Engineer: The target is a BON domain protein from Posidoniimonas: MNGVANSVVPRPTPQTLVRLARTRIEHNDHFAGHLESVEVTYCEGSVVLSGRVPSFYLKSVLQTAVGPLPAGCRVENRVDVVCCGGLSSPSPSRD

The starting nanobody, numbered sequentially along its chain: QVQLVESGGGLVQAGGSLRLSCAASGATFSNFDMTWFRQAPGKEREFVAAVRKNRGSTTYLPSVKGRFTISRDNAKNTVYLQMSSLKPEDTAVYYCGGFYSGGGDWGGSREYWGQGTQVTVSS

Computed backbone of the complex, before any changes:
């Protein structure tokens, strides 16, 4: 391991960007124990979030936990909100 | 049955302030993470702020951080959104949300929404 004073700081690679996003998700209490439900990949210049969560709240928390990425890399949130019996409605009978 | 009713919306000048309220009924409010979302015409519903059930930690959309404050009063079963330094881009219908994780597992999770309150910020 070299000291940073003796090297050029490399531009972030897709692998580095994905790892950063994944680390931020892992440090969020909402997703501890649920990391297999969310996948982080890189596609066409963007970090892509995918998988399944039970609420729009959690989908939004995921986006916020990742936050801004270096080098202006975009975050695309493709996570699905999946009902688990009466999800997202105060009146289940209307469905 | 959980019911969420928003109030406090209206027309306000840019730079002004507004306080939204969301009254919850039909469940123990302290067991819910409470949220505000907003939806402007032609746009998807956007997360604004959340306050967690336990330690009351808060999360904000970056563009509103420092201008908006979410808070909760468990004795009144009410969550608030204090909005200040309002901008025309804050114009939207604001929705209160509640999330219950059920037994600590996502399998029994519930998410509830209010009907929304209109906020219009004139330039």
């Amino acid at each position: 391991m070299n000291g940073v004073a003796n090297s050029v700081v490399p531009r972030p690679t897709p692998q580095t960007l994905v790892r950063l996003a994944r680390t931020r998700i892992e440090h969020n209490d909402h997703f501890a124990g649920h990391l297999e439900s969310v996948e982080v990949t890189y596609c066409e210049g963007s970090v892509v979030l995918s998988g399944r969560v039970p609420s729009f709240y959690l989908k939004s928390v995921l986006q916020t936990a990742v936050g801004p990425l270096p080098a202006g890399c975009r975050v695309e949130n493709r996570v699905d909100v999946v009902c688990c019996g009466g999800l997202s409605s105060p009146s289940p009978s209307r469905d | 049955q959980v019911q969420l009713v928003e109030s406090g919306g209206g027309l306000v000048q840019a730079g002004g302030s507004l306080r939204l309220s969301c009254a919850a009924s039909g469940a123990t409010f302290s067991n819910f993470d409470m949220t505000w979302f907003r939806q402007a015409p032609g746009k998807e519903r956007e997360f604004v702020a959340a306050v967690r059930k336990n330690r009351g930690s808060t999360t904000y959309l970056p563009s509103v951080k420092g201008r908006f404050t979410i808070s909760r009063d468990n004795a009144k079963n009410t969550v608030y959104l204090q909005m200040s330094s309002l901008k025309p881009e804050d114009t939207a219908v604001y929705y209160c949300g509640g999330f219950y994780s059920g037994g600590g597992d996502w399998g029994g999770s519930r998410e509830y929404w209010g009907q929304g309150t209109q906020v219009t910020v004139s330039s």

Analyst: All the structures and binding outcomes here come from computation, not measurement.

Engineer: With S to N at position 101 and S to V at position 109, both in CDR3, does the binder hold the target more tightly?

Analyst: Yes, more tightly, by prediction, so this design becomes the template. Binder residue 101 makes no lasting contact either way. V109 meets target P54 as serine did, and its nonpolar branch may suit the proline ring better. Binder R52 gains a salt bridge to target D29, while binder F37 and F99 lose touch with target Y57 and P54, respectively. Neither replacement can be credited alone.

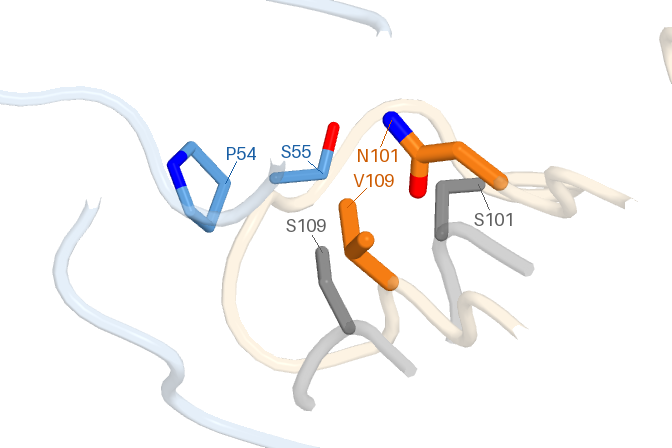
S to V at 109 and S to N at 101 near target P54 and S55, with old side chains gray, new ones orange and target residues blue. The close-ups each come from a single predicted structure, whose polar contacts are dashed; the text goes by what most predictions agree on, which may be fewer bonds.

Engineer: Assume R to M at position 52 and D to V at position 105. Is binding predicted to drop?

Analyst: Yes, sharply, and no reliable pose emerges. R52, in CDR2, pairs with target D29 and rests against target H30; uncharged methionine cannot form that salt bridge. Binder D105 only grazes target H34, so I suspect position 52 more.

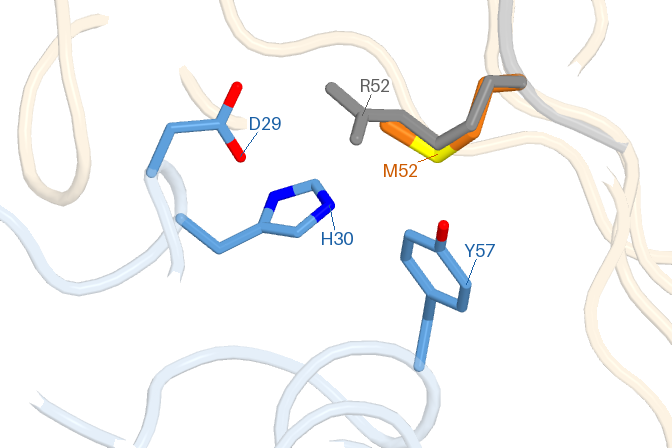
R to M at 52, overlaid on the template's pose, near target D29, H30 and Y57.

Engineer: Would A to F at position 50 with E to Y at position 111 make binding worse or better?

Analyst: Far worse, in the prediction, with the placement uncertain. Binder A50 lies against target Y57, where a ring may not fit. E111, in CDR3, hydrogen-bonds to target S55 and the backbone of F56 and Y57, a network tyrosine is unlikely to reproduce.

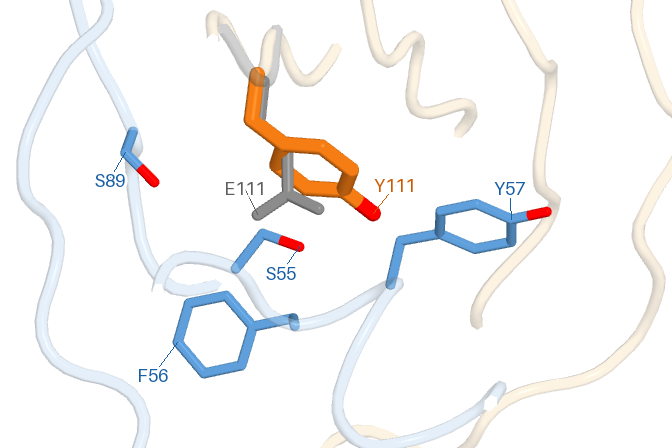
E to Y at 111, overlaid on the template's pose, near target S55, F56 and Y57.

Engineer: Do D to E at position 33, R to Y at position 52 and G to K at position 104 strengthen or weaken the complex?

Analyst: They are predicted to weaken it greatly, leaving no trustworthy pose. D33, in CDR1, hydrogen-bonds to target Y57, and a longer acid may overshoot. Tyrosine lacks R52's charge for target D29, and lysine could distort the loop where G104's backbone bonds to target H34.

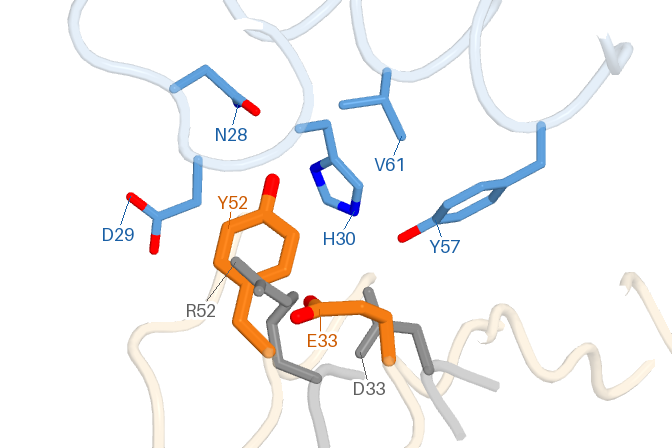
D to E at 33 and R to Y at 52 near target D29, H30 and Y57.

Engineer: Does a design with D to Q at position 33 and F to W at position 99 bind more tightly than the template?

Analyst: No, it is predicted to bind far less tightly, and its pose is unresolved. F99, in CDR3, nestles among target S55, Y57 and L58, where tryptophan may be too large. Glutamine also lengthens and neutralizes the binder side chain that bonds to Y57.

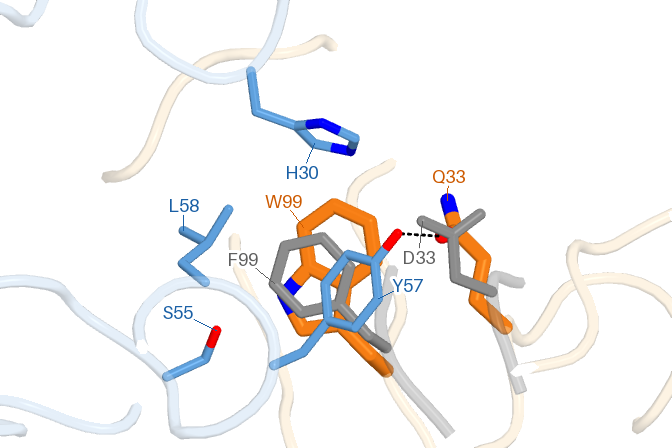
F to W at 99 and D to Q at 33 near target H30, Y57 and L58.

Engineer: Suppose we introduce D to V at position 33 and W to I at position 106. Should binding drop?

Analyst: Yes, a steep drop is predicted, without a dependable pose. W106, in CDR3, spans target F31, H34, S37, V53, P54 and L58, a largely hydrophobic patch that isoleucine probably cannot cover. Valine's side chain also cannot hydrogen-bond to target Y57.

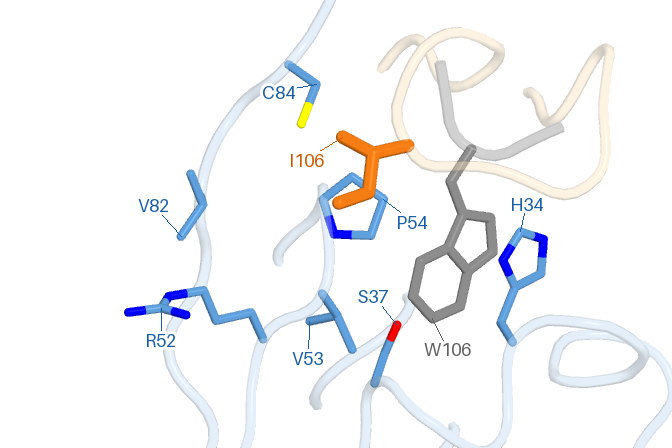
W to I at 106, overlaid on the template's pose, near target H34, V53 and P54.

Engineer: Would V to T at position 109 with R to D at position 110 leave the binder worse or better?

Analyst: Much worse, computationally, and the binder finds no convincing position. Threonine puts a hydroxyl where valine meets target P54, though the starting serine had one too. Binder R110 has no stable contact, so its charge reversal might act indirectly. The contacts don't explain so large a loss.

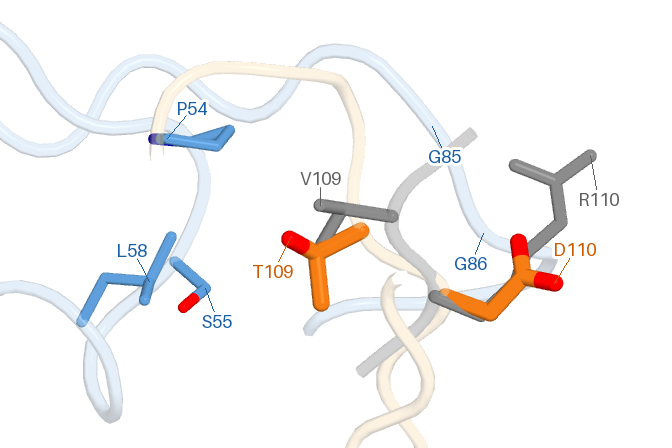
V to T at 109 and R to D at 110, overlaid on the template's pose, near target P54 and S55.

Engineer: Do N to T at position 101, G to S at position 102 and V to G at position 109 strengthen or weaken binding?

Analyst: They weaken predicted binding severely, and the pose is in doubt. Glycine removes the side chain resting on target P54 and may loosen CDR3. Binder N101 and G102 have no consistent contacts, so their replacements might matter through loop shape.

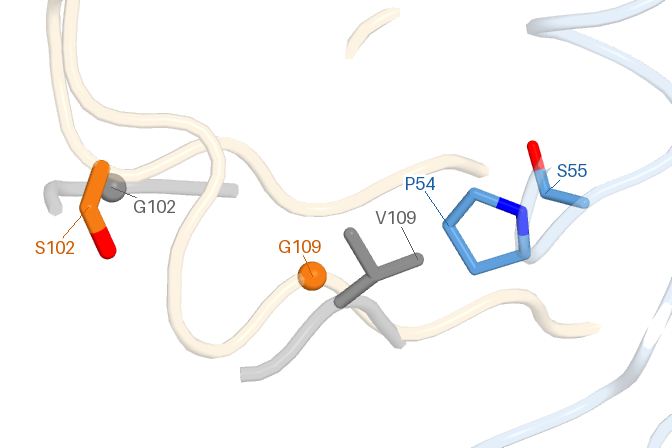
V to G at 109 and G to S at 102, overlaid on the template's pose, near target P54 and S55.

Engineer: With N to L at position 31 and F to Y at position 99, is binding tighter than the template's?

Analyst: Yes, it is predicted to be tighter, and both replacements join the template. Y99 keeps phenylalanine's contacts with target S55, Y57 and L58 and also reaches H30. Binder residue 31, in CDR1, makes no sustained contact before or after. The wider contact may help, but its effect isn't isolated.

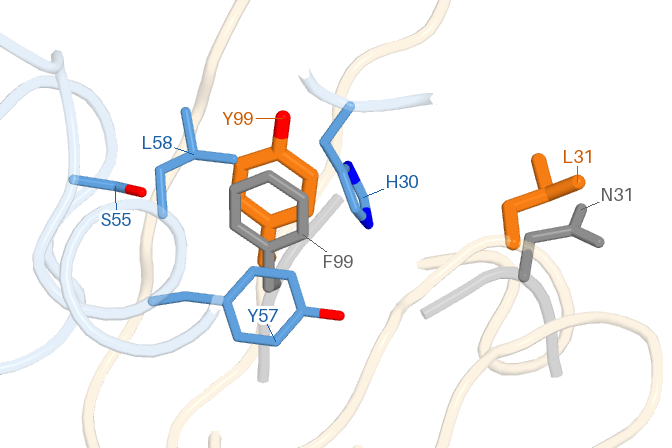
F to Y at 99 and N to L at 31 near target H30, Y57 and L58.

Engineer: Assume W to H at position 106 and Y to L at position 112. Does predicted binding fall?

Analyst: Yes, a long way, and no pose is credible. Histidine is aromatic but smaller and more polar than tryptophan, so it probably covers target F31, V53, P54 and L58 poorly. Binder Y112 has no regular contact, though it could support the loop.

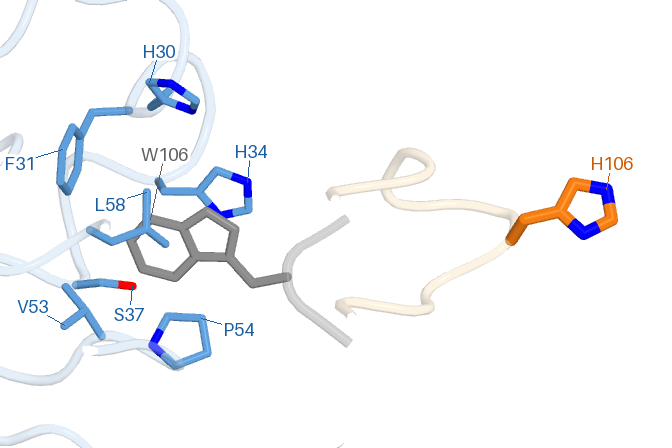
W to H at 106, overlaid on the template's pose, near target F31, H34 and L58.

Engineer: Would R to V at position 52 with G to P at position 104 make it a worse or better binder?

Analyst: Far worse, as modelled. V52 touches target D29 and H30 but loses arginine's salt bridge to the first and hydrogen bond to the second. Proline, which has no backbone NH, loses glycine's bond to target H34. Binder F37 also shifts from target F56 to S60. Simple contact seems a poor substitute for those polar bonds.

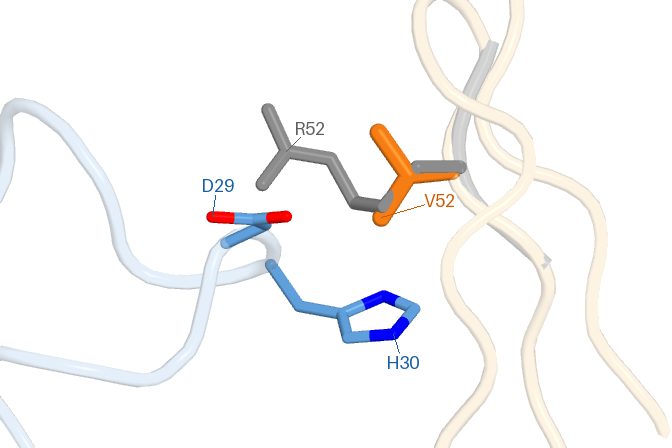
R to V at 52 near target D29 and H30, with the template overlaid on the new pose.

Engineer: Do D to N at position 105 and E to N at position 111 strengthen or weaken the complex?

Analyst: They weaken it, in the prediction. Binder residue 105 brushes target H34 either way. N111 still touches target S55 but loses the backbone bonds to F56 and Y57, and both it and binder W113 lose contact with F56. Shorter and neutral, asparagine may lack the reach and charge for that spot.

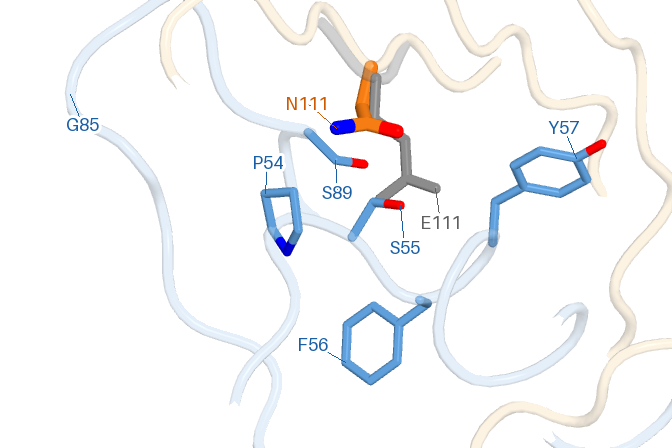
E to N at 111 near target S55, F56 and Y57.

Engineer: Does R to H at position 52 with Y to L at position 99 give tighter binding?

Analyst: No, much looser binding is predicted. H52 bonds to target D29's backbone, but the salt bridge and the bond to H30 disappear. L99 keeps target Y57 and L58 while losing H30 and S55, suggesting that a ring fills this space better. Despite some new contacts nearby, binder D33 also loses its bond to target Y57, and binder E111 and W113 stop pressing on F56.

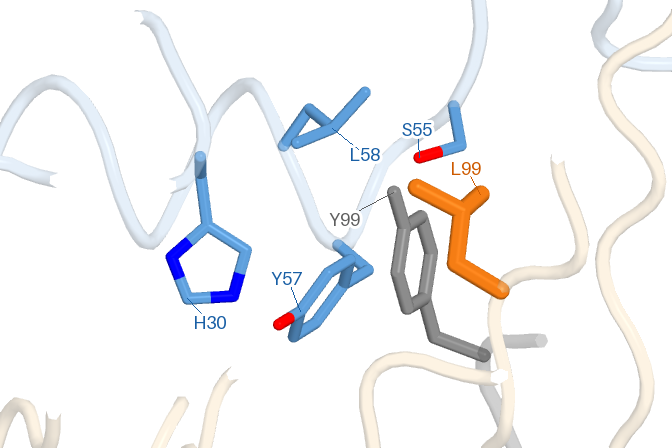
Y to L at 99 near target H30, S55, Y57 and L58.

Engineer: Suppose we make E to H at position 111 and Y to M at position 112. Is a drop expected?

Analyst: Yes, a large predicted drop, with no settled pose. Binder Y112 has no persistent contact, whereas E111 accepts hydrogen bonds from the backbone of target F56 and Y57. Histidine, like tyrosine and asparagine, lacks the carboxylate that seems to suit this site.

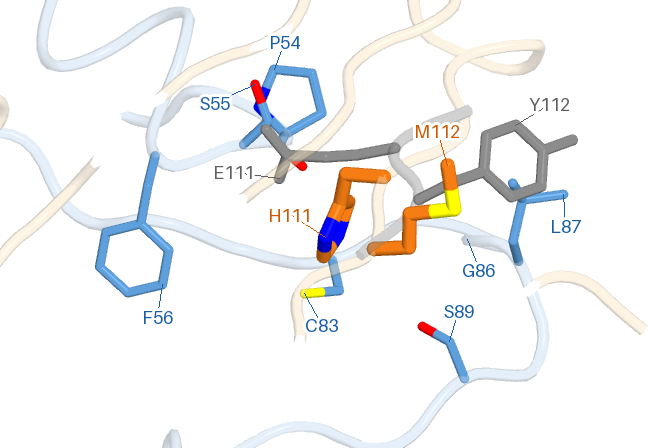
E to H at 111 and Y to M at 112 near target S55 and F56.

Engineer: Would T to F at position 35, Y to F at position 99 and G to P at position 102 make binding worse or better?

Analyst: Better, by prediction, and all three enter the template. F35 meets target Y57 as threonine did, perhaps with more nonpolar surface. F99 keeps all of tyrosine's contacts, including target H30, so the hydroxyl looks dispensable. P102 makes no lasting contact but may stiffen CDR3. Binder W106 and E111 gain hydrogen bonds to target H34 and S55, respectively. The credit can't be divided.

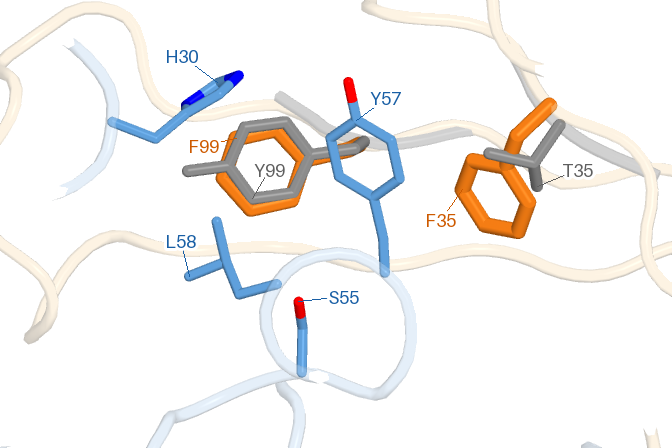
Y to F at 99 and T to F at 35 near target H30, Y57 and L58.

Engineer: Do F to L at position 35 and A to W at position 50 strengthen or weaken the complex?

Analyst: They weaken the modelled complex greatly, and its geometry is unreliable. Both binder positions face target Y57. Since the smaller threonine was tolerated at 35, crowding by tryptophan at 50 seems the likelier cause.

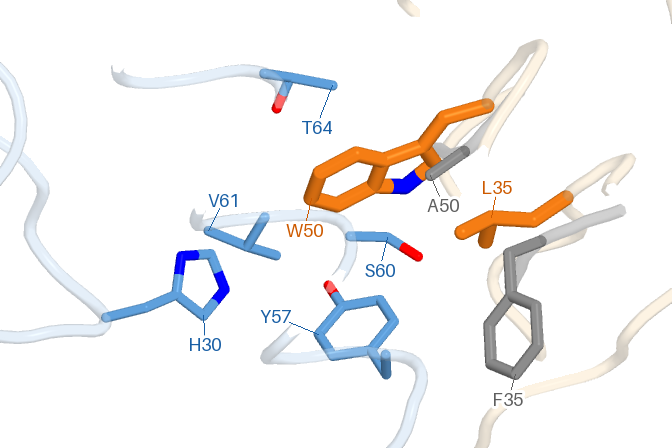
A to W at 50 and F to L at 35 near target Y57, S60 and V61.

Engineer: With F to T at position 35 and R to N at position 52, does the design bind more tightly than the template?

Analyst: No, far less tightly, by prediction. T35 still touches target Y57, but N52 only skims target H30, losing arginine's hydrogen bond, perhaps for lack of reach. Binder E111 loses its bond to target S55, although binder W106 gains one to H30's backbone. The template stands.

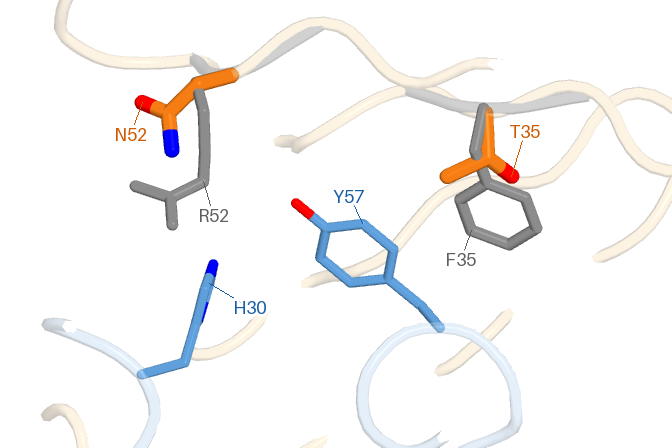
R to N at 52 and F to T at 35 near target H30 and Y57, with the template overlaid on the new pose.

Engineer: Which design is best overall?

Analyst: The one carrying L31, F35, N101, P102 and V109. It is predicted to bind far better than the start, with a confidently modelled interface: QVQLVESGGGLVQAGGSLRLSCAASGATFSLFDMFWFRQAPGKEREFVAAVRKNRGSTTYLPSVKGRFTISRDNAKNTVYLQMSSLKPEDTAVYYCGGFYNPGGDWGGVREYWGQGTQVTVSS

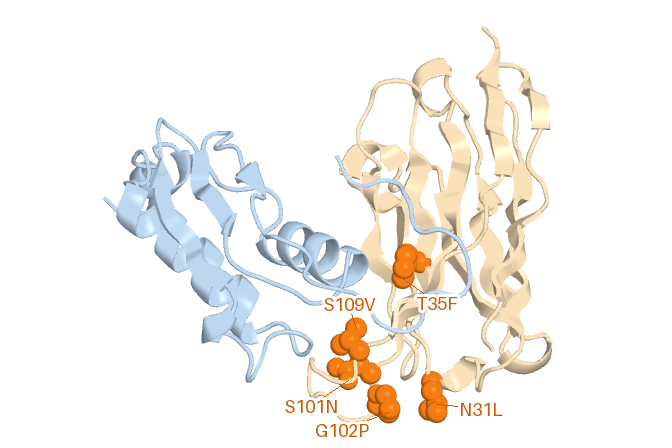
The whole final complex, target pale blue and binder pale orange, with side chains that differ from the start as orange spheres.

Engineer: What does this target want from a binder?

Analyst: The predictions favor enclosing target Y57 with a short acid at binder position 33, phenylalanine at 35, a small alanine at 50 and phenylalanine or tyrosine at 99. They favor W106 across the patch from target F31 to L58, V109 against P54, and binder F37 and W113 against F56. The preferred polar anchors are binder R52 beside target D29 and H30, G104's backbone at H34, and E111 at S55, F56 and Y57.

They disfavor bulk at 50, a smaller side chain at 106, tryptophan or leucine at 99, and replacing D33, R52, G104 or E111. Because every design combines replacements, each single-position preference remains an inference.